Mutations in a nanobody directed at a Flavobacteriales protein

The target is a T9SS type A sorting domain-containing protein from a Flavobacteriales bacterium.

Target sequence: MKRTLPHLLRSVSLLSLLAISAPAFSGSGECKTTANMNVQCSRASALLQIHVGNCKKIGKVVMQITDTQGRVLYREEGKAMTGELVRRLDKGVFPRGTHTLTVVAKDFAITQRFTIE

Starting nanobody, numbered sequentially like the target: QVQLQESGGGLVQAGGSLRLSCAASGNIGIIIQIGWYRQAPGKERELVAGILALGETLYADSVKGRFTISRDNAKNTVYLQMNSLKPEDTAVYYCAVDIFNDDSDDVSYDYWGQGTQVTVSS

Here is the predicted structure of the unmutated complex.
Amino acid sequence: MKRTLPHLLRSVSLLSLLAISAPAFSGSGECKTTANMNVQCSRASALLQIHVGNCKKIGKVVMQITDTQGRVLYREEGKAMTGELVRRLDKGVFPRGTHTLTVVAKDFAITQRFTIE
Amino acid sequence: QVQLQESGGGLVQAGGSLRLSCAASGNIGIIIQIGWYRQAPGKERELVAGILALGETLYADSVKGRFTISRDNAKNTVYLQMNSLKPEDTAVYYCAVDIFNDDSDDVSYDYWGQGTQVTVSS
Repeated sequence: MKRTLPHLLRSVSLLSLLAISAPAFSGSGECKTTANMNVQCSRASALLQIHVGNCKKIGKVVMQITDTQGRVLYREEGKAMTGELVRRLDKGVFPRGTHTLTVVAKDFAITQRFTIE
Repeated sequence: QVQLQESGGGLVQAGGSLRLSCAASGNIGIIIQIGWYRQAPGKERELVAGILALGETLYADSVKGRFTISRDNAKNTVYLQMNSLKPEDTAVYYCAVDIFNDDSDDVSYDYWGQGTQVTVSS
């Protein structure tokens, strides 16, 4: 059985049409910073906005959102062809409560908790 | 390739304790998530406890406060300490890992152990 984790959805998402495709030109010879991630989950917006930045191309990437009980509520696998990955998700498909966003790529792994009110 | 070997299951009286072990071997790589799942007769498989890529632990509500997941990186082994066991904890327990794949068309792949039976008598 190749894939059997509970709540792994069949959503193989195309990288969003909203993804920023322009390369981040931040120094061709050296990348000195770790990846960063910003998660915006405003009560005034229907959107959960995710921005991952890296000074090198991100490449292959897994992004998933889990609840505190370990259920995977969202999973996306793909490629980011620049150093930036932007996603805008419908906040309404997620239950209220605390969640953990996990992003794993070849050169970094990063997590961030956020709460849907 | 990764192989997972569970151990530590068995028969125990209610209120007792067991410690499950999952030894991982092979080219482990970057772990997205590793943890323990269980399936009782007639029920769907459920996550019991997990460890995310950066070490955050997650627990099913039914086991919080009674079960503890931990990892020994030197031994590539994940443990589930199960205390205050109840008959409803009776199930086959599986270790599973989701590993980031850098080298092929798939972005990640998962491996499962064969399962170990835990039976809690009343």

All structures and binding effects described here are predicted by computation, and none is measured.

The first mutant changes Leu54 to Glu in the binder's CDR2, where leucine rests against target strand residues Ala109, Ile110 and Thr111. The mutation is predicted to strengthen binding, and this mutant becomes the incumbent. Glutamate stays against Ala109 and Ile110 while hydrogen bonding to the backbone and side chain of Thr111. Its length probably lets it keep nonpolar contact while reaching polar partners.

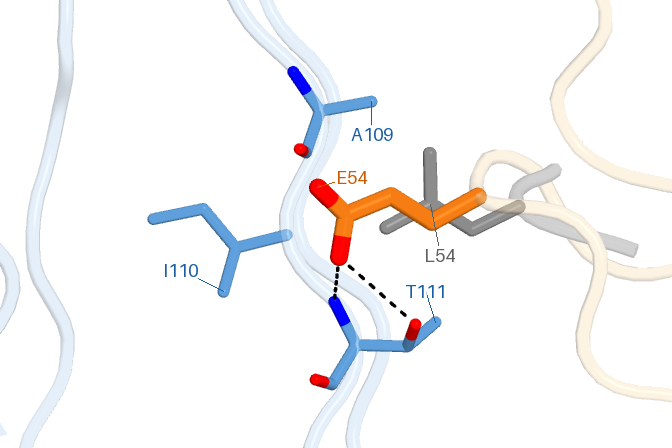
Leu54 to Glu beside target Ala109, Ile110 and Thr111, with the old side chain gray, the new one orange and target residues blue. Each close-up shows one of several predicted models, with close polar atoms joined by dashes; the text counts only contacts that most of the models share.

Next comes Phe100 to Leu in CDR3, replacing a ring that contacts target Lys60, Val62, Val104, Ala105 and Lys106. Computed binding goes up, and the mutation is kept. Leucine sits against target Lys60, Val61 and Ala105, while binder Asn101 gains a backbone hydrogen bond to Lys60 and binder Ser108 bonds to target Glu77. The smaller side chain may let the loop settle better.

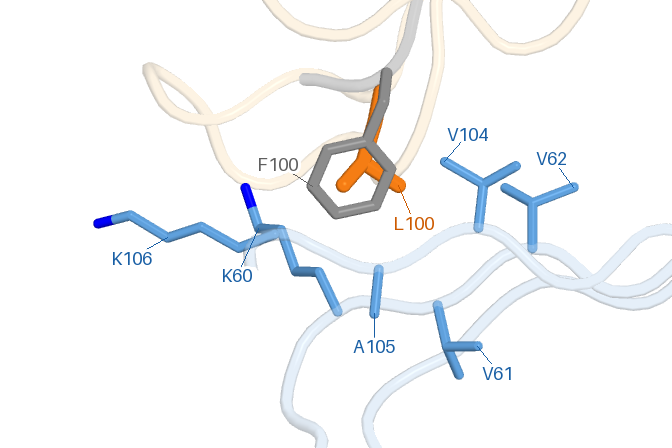
Phe100 to Leu among target Lys60, Val61, Val62, Val104, Ala105 and Lys106.

Tyr59 to Arg in CDR2 is paired with Val107 to Pro in CDR3. The tyrosine grazes target Thr68 and Gln69, and the valine lies against target Glu77 and Gly78. Predicted affinity is much lower. Arginine remains peripheral, proline makes only faint contact, and several CDR2 contacts disappear. Proline may distort CDR3, although the two effects cannot be separated.

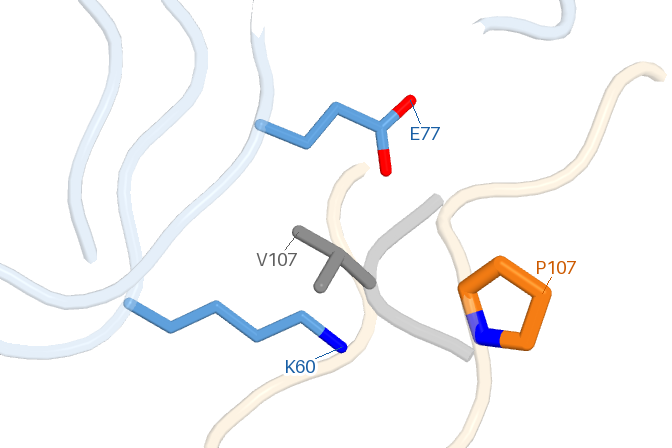
Val107 to Pro near target Lys60 and Glu77, with the old binder laid onto the new pose.

Tyr109 to Thr alters a CDR3 residue with no persistent target contact. Computed binding is essentially unchanged, so the incumbent stays. Threonine also makes no lasting contact, and losing a backbone hydrogen bond from binder Asp106 to target Lys60 appears to cost little.

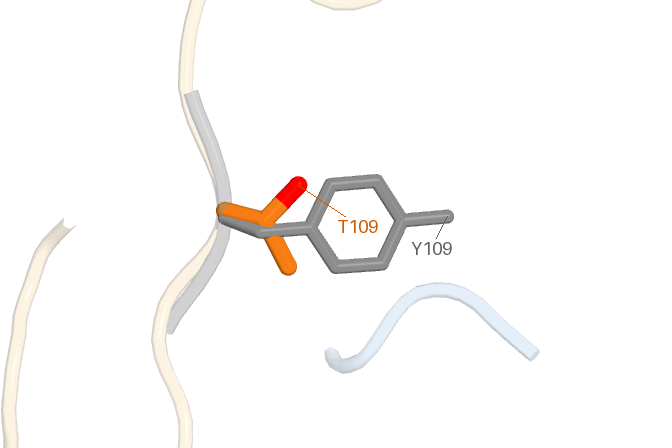
Tyr109 to Thr, with the old binder laid onto the new pose and no target residue close enough to draw.

Another mutant combines Glu54 to Asp, at the binder's contact with target Ala109 through Thr111, and Leu100 to Pro, at its contact with target Lys60, Val61 and Ala105. The modelled interaction gets far weaker, and no reliable complex emerges. Aspartate may be too short to reach Thr111, or proline may bend CDR3 unfavorably.

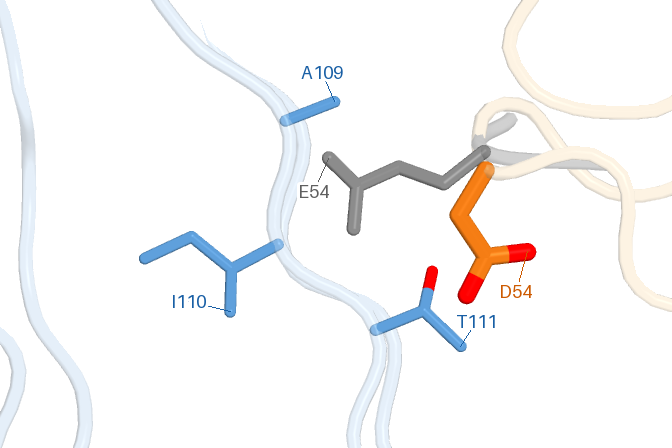
Glu54 to Asp beside target Ala109, Ile110 and Thr111, with the mutant laid onto the earlier pose.

Glu56 to Ile in CDR2 is tested alongside Tyr109 to Thr. The glutamate hydrogen bonds to target Thr100 and forms a salt bridge with target Arg113, whereas the tyrosine has no regular partner. The pair is expected to enhance affinity, and both mutations enter the incumbent. Isoleucine leans on target Thr111, and binder Ala53 gains a backbone hydrogen bond to that residue. Since Tyr109 to Thr alone is neutral, isoleucine is the likely cause, perhaps because a close nonpolar fit outweighs the salt bridge.

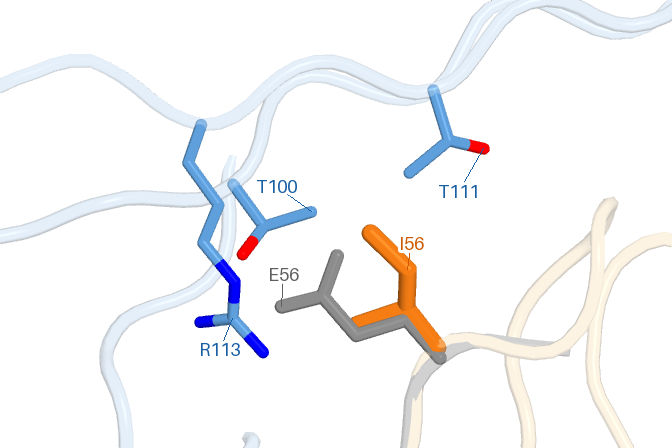
Glu56 to Ile near target Thr100, Thr111 and Arg113.

Ile34 to Val shortens a CDR1 residue that has no sustained contact with the target. Computed binding goes down, and the mutation is dropped. Valine makes no such contact either, so the interface does not explain the result; isoleucine may support the nanobody's own structure.

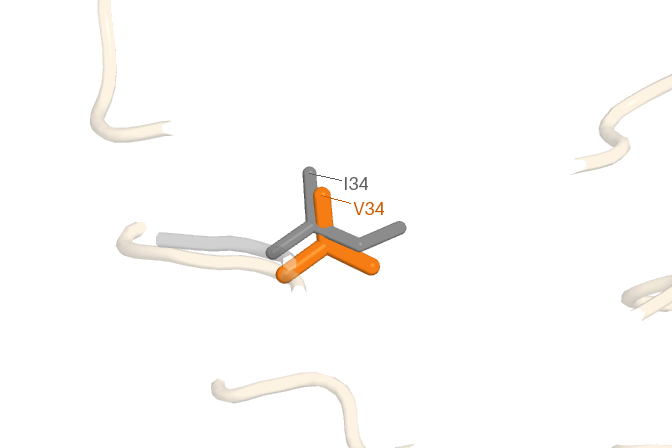
Ile34 to Val, with no target residue close enough to draw.

Ala53 to Ile and Ile56 to Thr both concern CDR2 residues that meet target Thr111, the former through a backbone hydrogen bond and the latter through packing. Together they are predicted to weaken binding greatly. Ile53 reaches target Val104 and Ala109, but Thr56 only skims the surface, and binder residues 53 and 54 lose their backbone bonds with Thr111. Extra bulk at 53 or poorer packing at 56 could dislodge the loop.

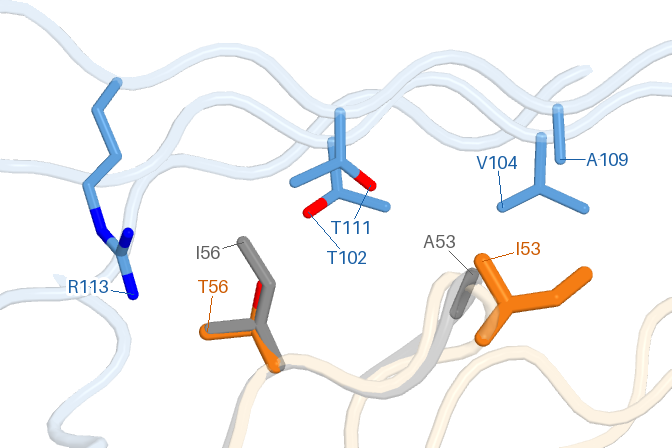
Ala53 to Ile and Ile56 to Thr near target Val104, Ala109, Thr111 and Arg113, with the old binder laid onto the new pose.

Leu58 to Tyr replaces a CDR2 side chain lying against target loop residues Thr68 and Gly70. Predicted affinity is about the same, and leucine is retained. Tyrosine contacts Gln69 and Gly70 instead, suggesting that this site has room for a ring but gains little from it.

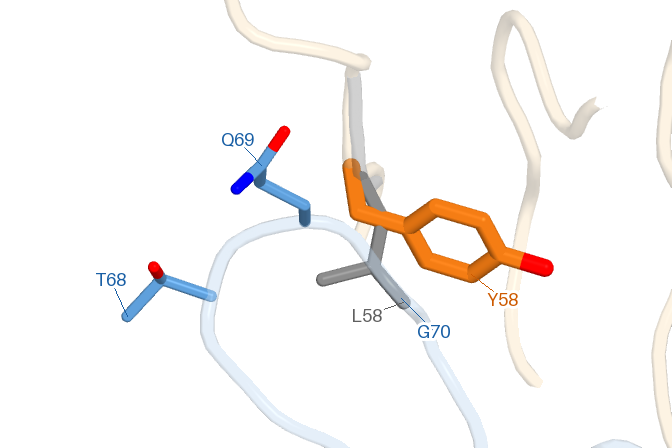
Leu58 to Tyr beside target Thr68, Gln69 and Gly70, with the old binder laid onto the new pose.

Leu52 to Lys is combined with Ala53 to Ile in CDR2. The leucine touches target Thr100, and the alanine forms a backbone bond with target Thr111. Computed binding falls sharply, and the nanobody cannot be placed with confidence. A charge against the target's strands or crowding at position 53 could be responsible.

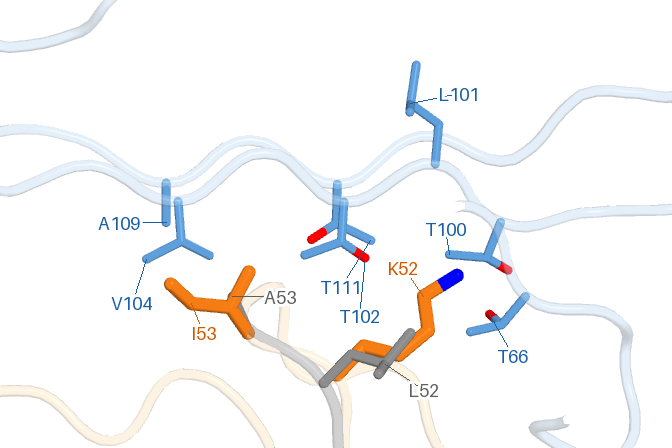
Leu52 to Lys and Ala53 to Ile near target Thr100, Thr102, Val104 and Thr111, with the mutant laid onto the earlier pose.

Asp106 to Trp changes a CDR3 residue that just brushes target Lys60. This is expected to reduce affinity severely, and the model yields no dependable binding arrangement. So slight a contact hardly explains the loss, but the bulky indole may clash with the target or reshape the loop.

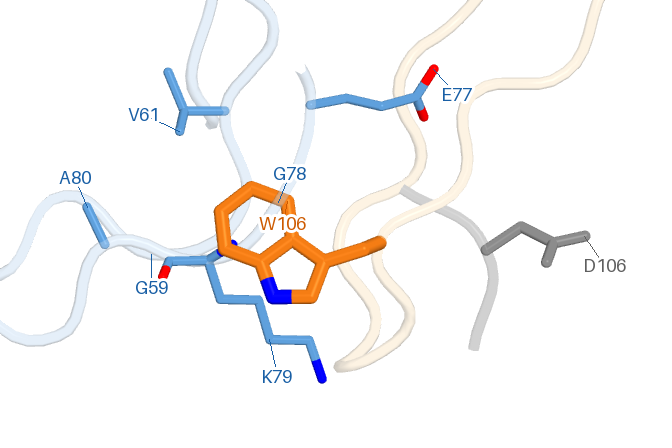
Asp106 to Trp near target Val61, Glu77, Gly78 and Lys79, with the mutant laid onto the earlier pose.

Leu58 to Lys returns to the binder residue that rests on target Thr68 and Gly70. The modelled interaction becomes much weaker. Lysine keeps the Gly70 contact and hydrogen bonds to target Thr100, but binder Ala53 and Glu54 lose their backbone bonds with target Thr111. In this sequence background, the new bond may come at the cost of shifting CDR2.

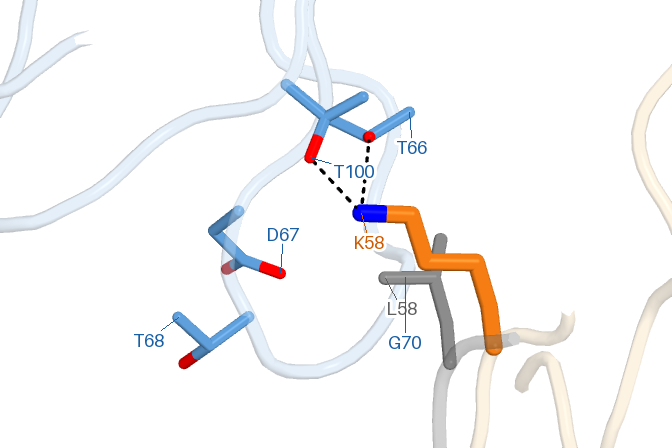
Leu58 to Lys among target Thr66, Asp67, Thr68, Gly70 and Thr100.

Asp98 to Val and Ser104 to Asp are introduced together in CDR3. Asp98 forms a salt bridge with target Arg75, and Ser104 makes a backbone hydrogen bond to target Lys60. Predicted affinity is far lower. Asp104 preserves that bond, while Val98 contacts target Leu8 and cannot pair with the arginine. The missing salt bridge is a plausible cause, though it is not tested alone.

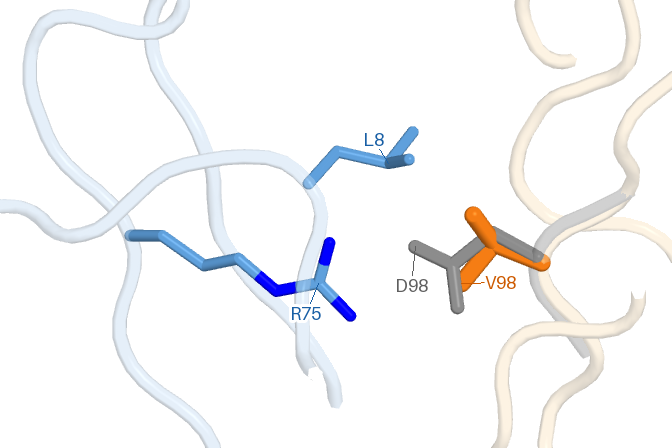
Asp98 to Val near target Leu8 and Arg75, with the old binder laid onto the new pose.

Asn101 to Gly and Asp103 to Gly remove CDR3 side chains near target Lys60, which Asn101 engages through a backbone hydrogen bond and Asp103 touches lightly. The pair is predicted to weaken binding. Both glycines make only marginal contact, and binder Asp102 loses its salt bridge with target Lys106. Added flexibility may leave the loop less well organized.

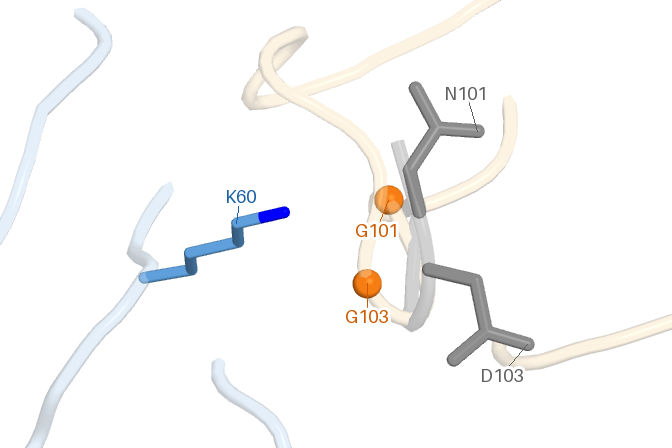
Asn101 to Gly and Asp103 to Gly near target Lys60, with the old binder laid onto the new pose.

Leu58 to Lys is now paired with Asp110 to Thr in CDR3. The leucine contacts target Thr68 and Gly70, while the aspartate has no stable partner in the incumbent's complex. Computed binding goes up, and both mutations are carried forward. Lysine lies along target Gln69 and Gly70 and bonds to target Thr100, this time with the Thr111 bonds intact. Because lysine alone fares badly, binder Thr110 makes the difference in this background. It has no lasting target contact, so its effect is presumably indirect.

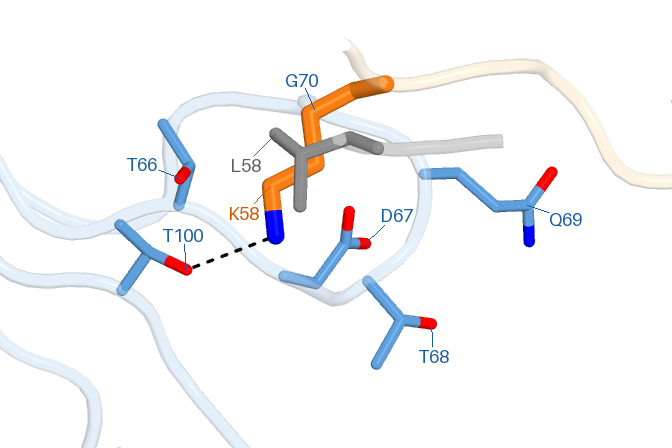
Leu58 to Lys among target Thr66, Asp67, Thr68, Gln69, Gly70 and Thr100.

Ser104 to Pro accompanies Asp106 to Thr in CDR3, where the serine makes a backbone bond to target Lys60 and the aspartate merely grazes it. The modelled interaction gets weaker. Position 104 loses its bond, although binder Asp103 and Thr106 gain backbone bonds to Lys60, and framework Asp61 loses a hydrogen bond to target Gln69. The rearranged loop may seat the nanobody less well.

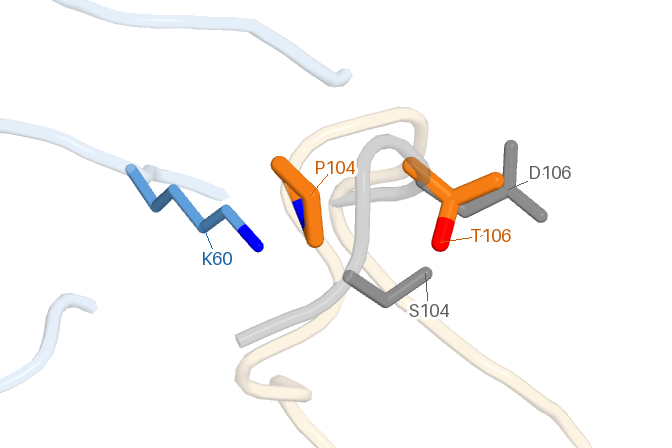
Ser104 to Pro and Asp106 to Thr beside target Lys60.

Leu52 to Arg and Tyr59 to Trp enlarge two CDR2 residues. The leucine lightly touches target Gln64, Thr66, Thr100 and Thr102, and the tyrosine skirts target Thr68 and Gln69. Computed binding drops steeply, with no credible complex found. As with lysine, a long charged residue may fit poorly at position 52, but tryptophan could also contribute.

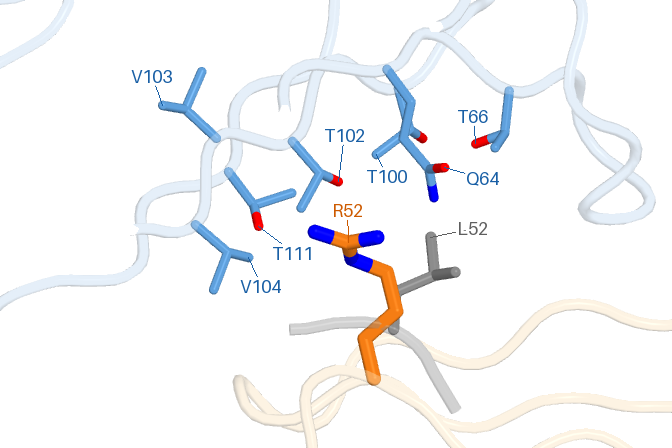
Leu52 to Arg near target Gln64, Thr66, Thr100 and Thr102, with the mutant laid onto the earlier pose.

Ser108 to Glu replaces a CDR3 residue that hydrogen bonds to target Arg75 and Glu77. A large loss of affinity is predicted, and the binding arrangement becomes uncertain. A small hydroxyl can serve both oppositely charged partners, whereas glutamate probably crowds the site and repels Glu77.

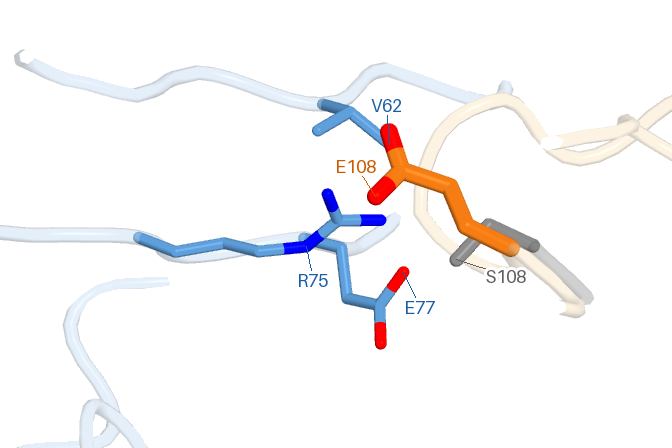
Ser108 to Glu near target Val62, Arg75 and Glu77, with the mutant laid onto the earlier pose.

Glu54 to Leu is combined with Lys58 to Gly, changing the binder residues that hydrogen bond to target Thr111 and Thr100, respectively. The modelled interaction holds roughly steady, and the incumbent remains. Leucine covers target Ala109 through Thr111, while glycine makes little contact. Binder Tyr59 gains a main-chain hydrogen bond with target Gln69, and binder Leu47 and Leu52 add packing, which may offset the lost bonds.

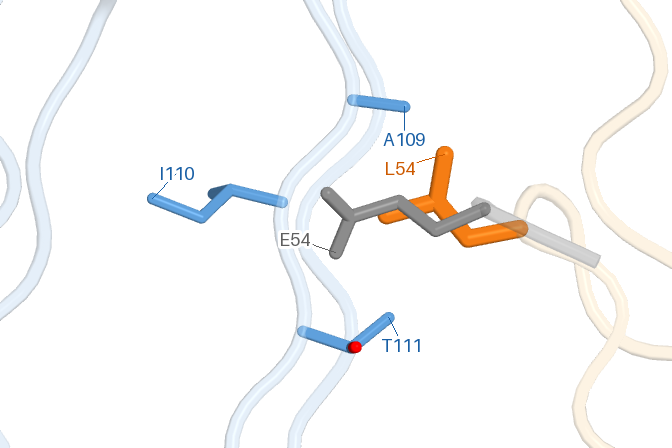
Glu54 to Leu beside target Ala109, Ile110 and Thr111.

The best design carries Leu54 to Glu, Glu56 to Ile, Leu58 to Lys, Phe100 to Leu, Tyr109 to Thr and Asp110 to Thr. Its predicted affinity is far higher than that of the starting nanobody, and its interface is modelled with confidence.

Final sequence: QVQLQESGGGLVQAGGSLRLSCAASGNIGIIIQIGWYRQAPGKERELVAGILAEGITKYADSVKGRFTISRDNAKNTVYLQMNSLKPEDTAVYYCAVDILNDDSDDVSTTYWGQGTQVTVSS

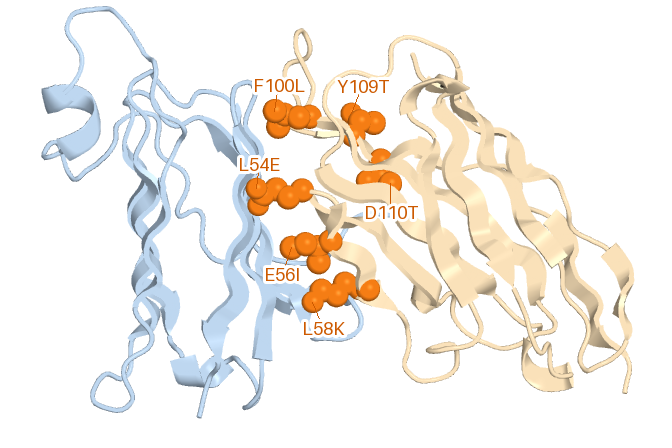
The final complex, with the target pale blue, the binder pale orange and side chains that differ from the start as orange spheres.

The predictions favor a CDR2 fitted closely around target Thr111, with a long hydrogen bond acceptor such as glutamate at binder position 54 and a nonpolar isoleucine at 56. Leucine at 54 is a comparable alternative when paired with glycine at 58. Position 58 accepts leucine or tyrosine against the target's Gly70 loop, while lysine is favored only alongside binder Thr110.

In CDR3, the predictions favor leucine at 100, a small hydroxyl at 108 for target Arg75 and Glu77, and backbone bonds from 101 and 104 to target Lys60. An acid at 98, facing Arg75, also appears worth keeping. Elsewhere, binder Ile30, Ile32 and Gln33 and framework Leu47 and Asp61 supply contacts left untested, and isoleucine is preferred to valine at 34.

The changes to avoid are tryptophan at binder position 106 and glutamate at 108. Evidence from paired mutations only also argues against long cationic residues at 52, bulk at 53, and prolines or added glycines in CDR3.